Engineer: The binder covers a patch of strands and loops on the bacterial DNA ligase D 3'-phosphoesterase domain-containing protein. It is a 73-residue minibinder that meets this surface with two helices.

Target: MPSKIHKGRFVVHEHHASRLHFDFRLEMAGVLKSWAVPKGPSLDPAQKRLAVAVPDHAVSYIGFEGRIAEGKYGAGEVVIWDNGRYESAGEPLAGLKAGRLSFRLDGKKLRGEFNLVRMSGRAKQWLLIKSRDEFAGADWELETVLPAGKSDTASLT

Starting design: MSRHEIIDRLFVLLADIEDEGNPAFDPLLARVVDLFAEVKNNPEATPSTLERYGRELSAYEREFRRIRARLAQ

Analyst: Every structure and binding effect here is a computed estimate that would need confirming by experiment.

Engineer: In helix 1, binder E18 rests against target K39 and L50 and hydrogen-bonds to the L50 backbone. Would E18Q help or hurt the interaction?

Analyst: Hurt, by prediction, so the starting design remains the current lead. Glutamine keeps those contacts, and binder F36 gains target V54. The cost may come from losing a negative charge beside the target's lysine.

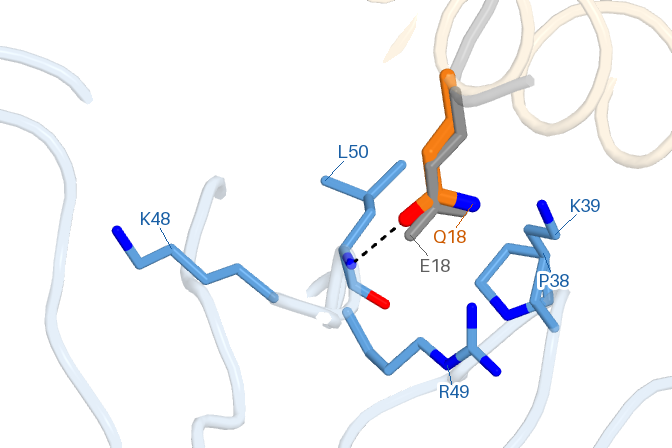
E18Q near target K39 and L50, with the old side chain gray, the new one orange and target residues blue. Only one of the repeated predictions is pictured each time, with dashes for its possible hydrogen bonds; the text goes by what most predictions agree on, which may be fewer bonds.

Engineer: Binder H4 touches target A75, while K40 lies against target V54 and Y73, hydrogen-bonding to the latter. Would H4R+K40I bind better or worse?

Analyst: Worse, in the model. R4 adds a hydrogen bond to target S18 and a salt bridge to E70. I40 touches target V54 and P55 but loses Y73, which may outweigh those gains, though the two effects can't be separated.

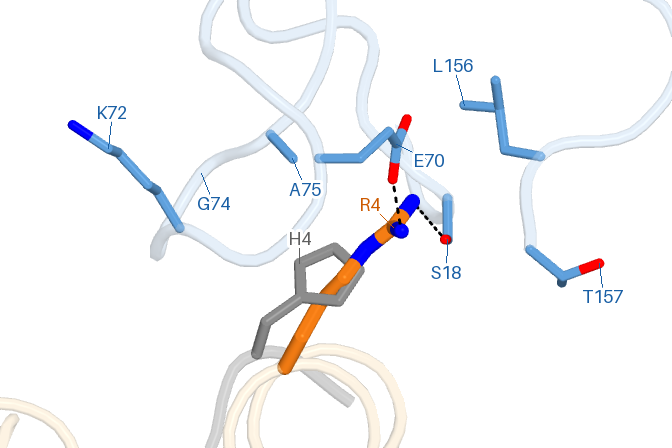
H4R near target S18, E70 and A75.

Engineer: Binder A15 only grazes target R19, P38 and K39. Is A15L likely to hurt?

Analyst: Yes, it is expected to. Leucine settles against target R19 and P38, but binder L14 loses P38. The added bulk may simply displace a useful neighbor.

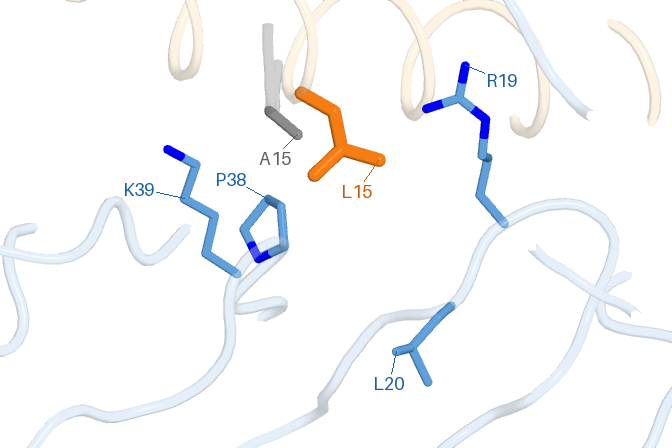
A15L near target R19, P38 and K39.

Engineer: Binder F11 sits against target H21, A36 and P38. Would F11Y help or hurt?

Analyst: Help, by a large predicted margin, and this design becomes the current lead. Tyrosine touches the same three residues, so the contacts don't explain the gain. Its hydroxyl may suit the polar surroundings near target D23.

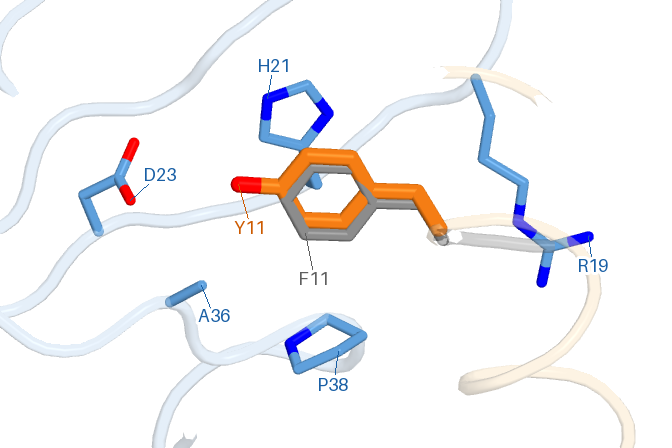
F11Y near target H21, D23, A36 and P38.

Engineer: In helix 2, binder N41 leans on target P55. Would N41A bind better or worse than the current lead?

Analyst: Better, as modelled, so it is carried forward. Alanine hardly reaches the proline, and no new contact explains the gain. Perhaps a small, helix-favoring residue fits more easily here than a polar amide.

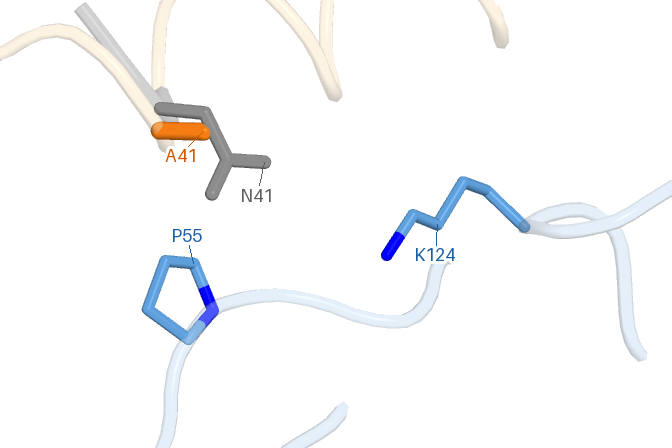
N41A near target P55 and K124.

Engineer: The backbone of binder A30 hydrogen-bonds to target R122. Is A30D likely to hurt?

Analyst: Yes, predicted binding falls sharply. Aspartate forms a salt bridge with R122, but binder D34 loses its own bridge to that arginine, and V33 loses target L50. The new acid seems to compete for a partner already taken.

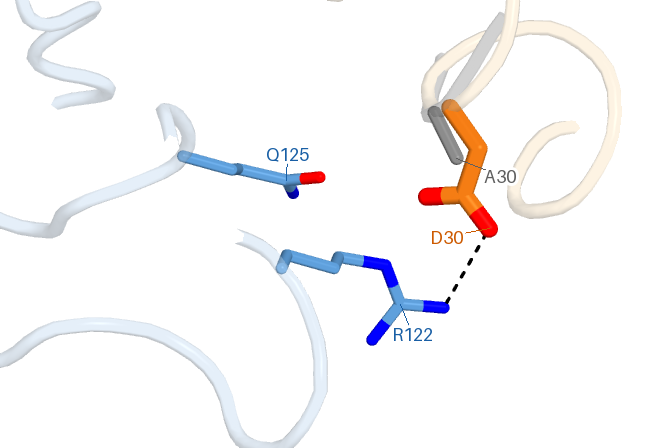
A30D near target R122 and Q125.

Engineer: Binder L14 nestles against target P38 and L50, while L29 brushes target L50 and Q125. Would L14F+L29Y help or hurt?

Analyst: Hurt badly, the prediction says. Both rings touch L50, and F14 keeps P38. However, binder E18 loses its hold on L50, hydrogen bond included, and Y11 loses target A36. Together, the rings probably crowd their neighbors.

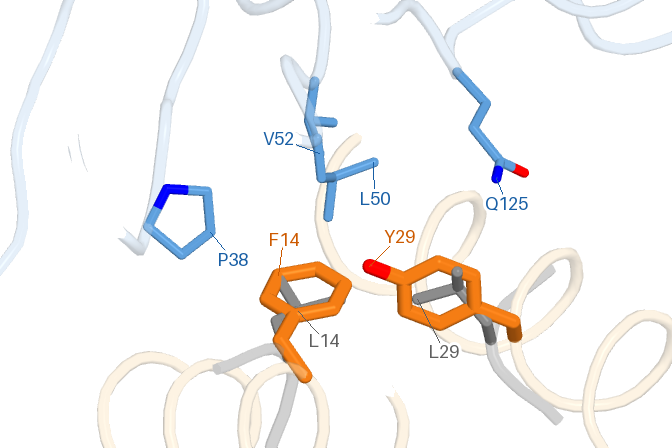
L14F+L29Y near target P38, L50 and Q125.

Engineer: Binder E18 holds target K39 and L50, and A30 has its backbone bond to target R122. Would E18R+A30S bind better or worse?

Analyst: Far worse, as computed. R18 keeps target L50 and bonds to the K48 backbone, but gives up K39 and the L50 hydrogen bond. S30 bonds to R122, while binder D34 loses its bridge. Repulsion from the target's lysines and competition for its arginine could both contribute.

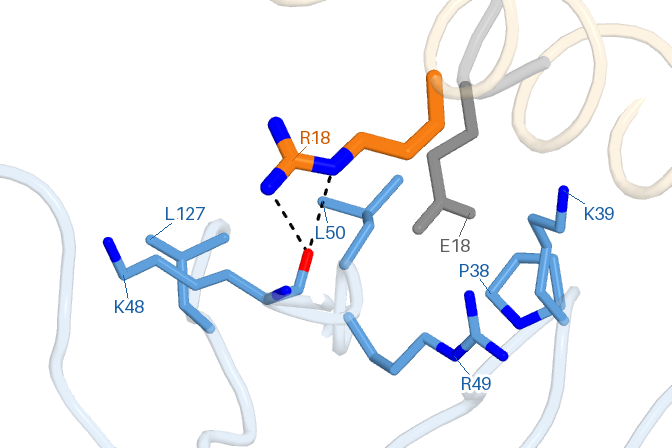
E18R near target K39, K48 and L50.

Engineer: Binder D8 hydrogen-bonds to target S18, and A37 touches target K124. Is D8I+A37Q likely to hurt?

Analyst: Yes, a large loss is predicted. I8 meets target A17 but cannot make the serine bond. Q37 adds target V52 and a hydrogen bond to the A53 backbone. Meanwhile, binder A30 loses its backbone bond and V33 loses target L50 and K124, suggesting that helix 2 sits less snugly.

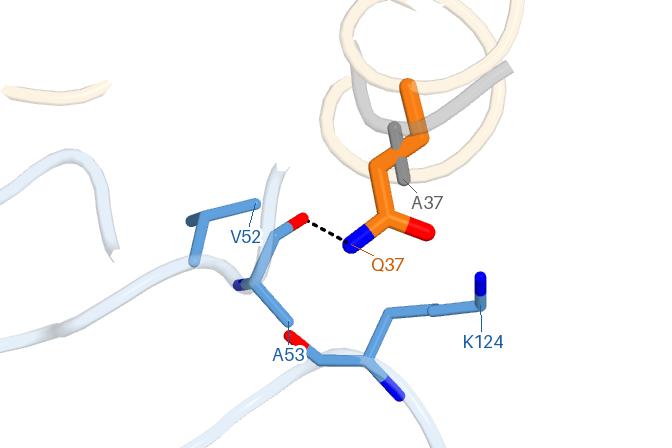
A37Q near target V52, A53 and K124.

Engineer: Binder L10 has no lasting target contact, and V12 rests on target R19. Would L10G+V12G help or hurt?

Analyst: Help, in the model, and both replacements join the current lead. G10 still has no lasting contact, and G12 only skims target R19 and L156. Glycine usually destabilizes helices, and these contacts don't account for the improvement.

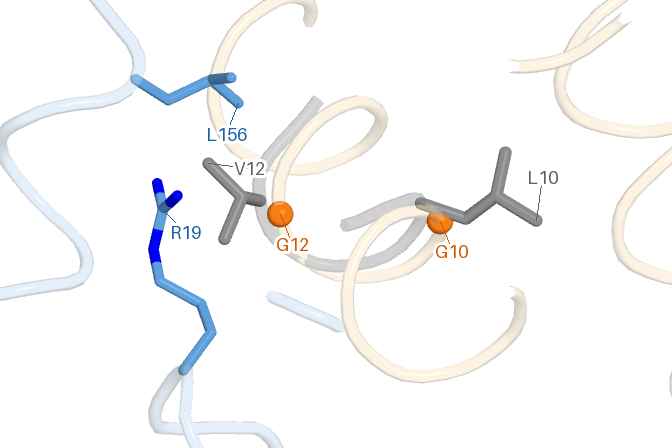
L10G+V12G with target R19 and L156.

Engineer: Binder D16 now forms a salt bridge with target R19 and touches L156, while E18 still holds target K39 and L50. Would D16L+E18I bind better or worse?

Analyst: Much worse, by prediction. L16 keeps L156, and I18 keeps K39 and L50, but the salt bridge and the backbone hydrogen bond disappear. Nonpolar contact appears to be a poor substitute for acids along these positively charged loops.

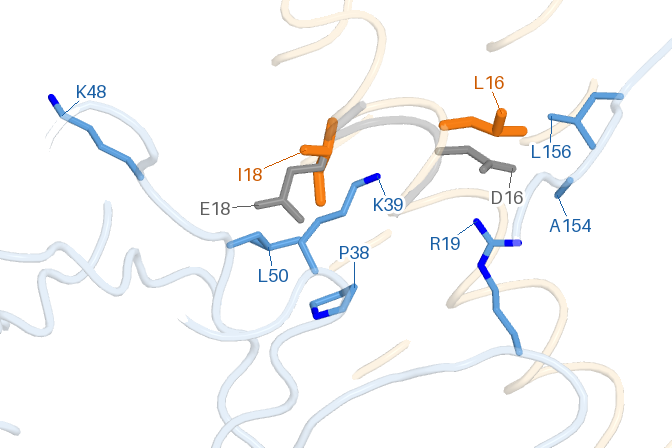
D16L+E18I near target R19, K39, L50 and L156.

Engineer: Binder E5 makes no consistent contact with the target. Is E5V likely to hurt?

Analyst: No, predicted binding stays about the same, and the replacement isn't kept. Valine doesn't engage the target either, which probably explains the tolerance.

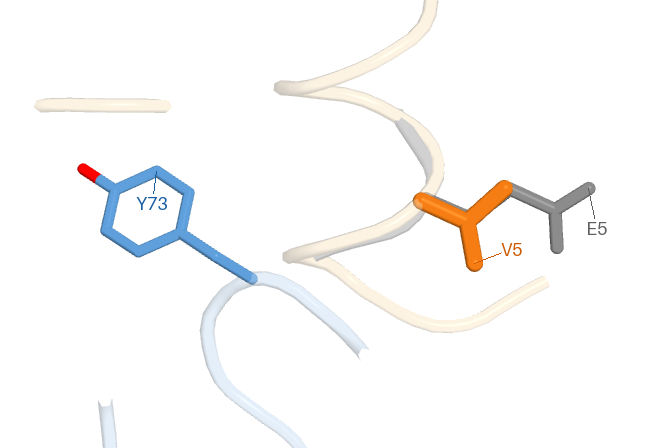
E5V with target Y73.

Engineer: In the current lead, Y11 touches target H21, A36 and P38 and also hydrogen-bonds to D23. Binder A15 still grazes target R19, P38 and K39. Would Y11S+A15Q help or hurt?

Analyst: Neither, really, as modelled, so the current lead stands. Serine keeps only H21. Glutamine, though, lies against target P38 and K39 and hydrogen-bonds to the backbones of L20 and P38. Its gains may offset the lost ring, but neither replacement appears alone.

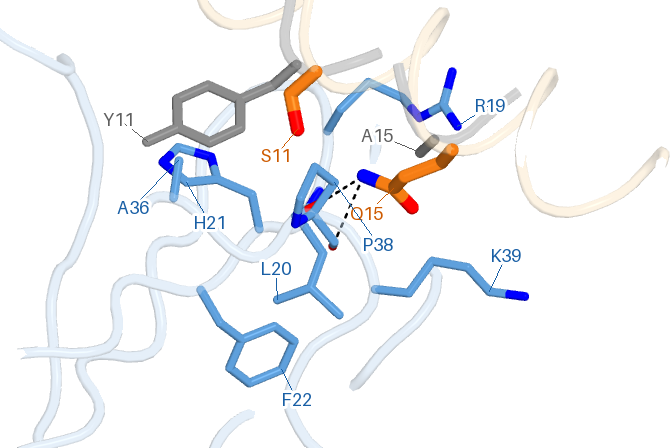
Y11S+A15Q near target L20, H21, P38 and K39.

Engineer: Binder M1, in the opening loop, has no regular partner, while L14 covers target P38 and L50. Would M1F+L14K bind better or worse?

Analyst: Far worse, the prediction says. The binder can't be placed reliably, so there are no new contacts to describe. Forcing a charge onto that nonpolar patch is a plausible cause, though M1F may contribute.

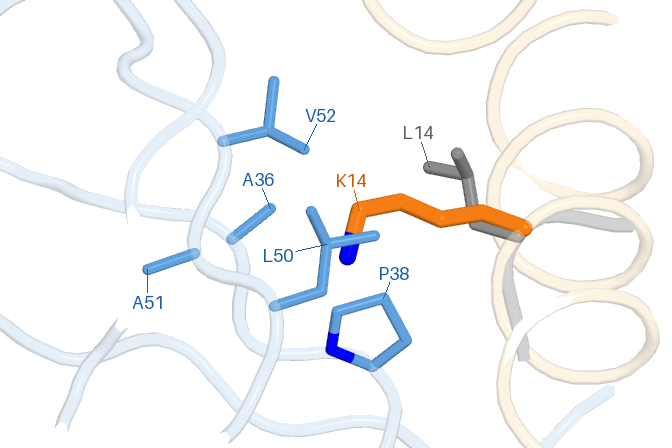
L14K laid onto the earlier design's pose, near target P38, L50 and V52.

Engineer: Binder K40 now touches just target V54, and A41 hardly reaches target P55. Is K40L+A41R likely to hurt?

Analyst: Yes, the expected loss is large. Leucine keeps V54 and adds target Y73, but arginine brings its positive charge close to target K124, and binder V33 loses target L50. Repulsion may unsettle helix 2.

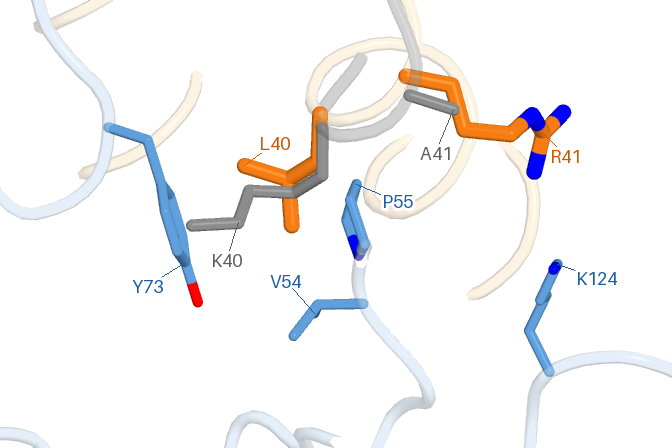
K40L+A41R near target V54, P55, Y73 and K124.

Engineer: With binder E18 on target K39 and L50, and A41 skimming target P55, would E18T+A41L help or hurt?

Analyst: Hurt greatly, as computed. Leucine reaches P55, but threonine keeps only its contact with L50, without the hydrogen bond or K39. Binder V33 also loses L50. Threonine may be too short to do glutamate's job, and bulk at 41 may add to the cost.

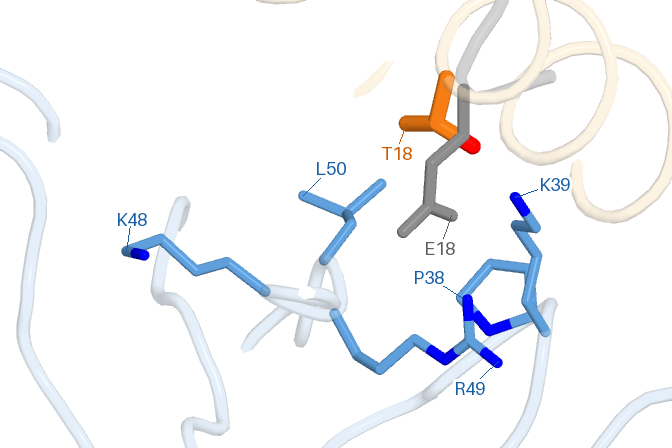
E18T near target K39 and L50.

Engineer: Which design ranks highest overall?

Analyst: The one carrying L10G+F11Y+V12G+N41A. Its interface is modelled with confidence, and it is predicted to bind far better than the start.

Its sequence: MSRHEIIDRGYGLLADIEDEGNPAFDPLLARVVDLFAEVKANPEATPSTLERYGRELSAYEREFRRIRARLAQ

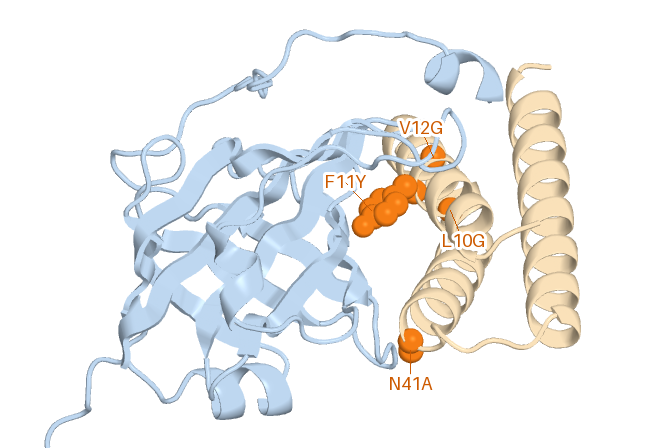
The whole final complex, with the target pale blue, the binder pale orange and side chains that differ from the start as orange spheres.

Engineer: So what does this target want from a binder?

Analyst: The predictions favor a closely fitted nonpolar center bordered by acids. On helix 1, that means tyrosine over phenylalanine at 11, covering target H21, A36 and P38 and bonding to D23, although serine there is tolerated alongside glutamine at 15. Leucine at 14 covers target P38 and L50. Binder D16 and D19 pair with target R19 and K39, respectively, and glutamate at 18 supplies both charge and reach to the target's L50 backbone.

On helix 2, they favor nonpolar V33 and F36 around target V52, D34 paired with target R122, and K40 against target V54. Alanine is preferred at 30, 37 and 41, though the evidence at 37 and 40 comes only from paired replacements.

They disfavor removing the acid at 18, adding a rival acid at 30, or placing leucine at 15. Paired designs also caution against a ring or a charge at 14 and a positive charge at 41. A new contact often fails to improve predicted binding when it costs a neighbor an existing one.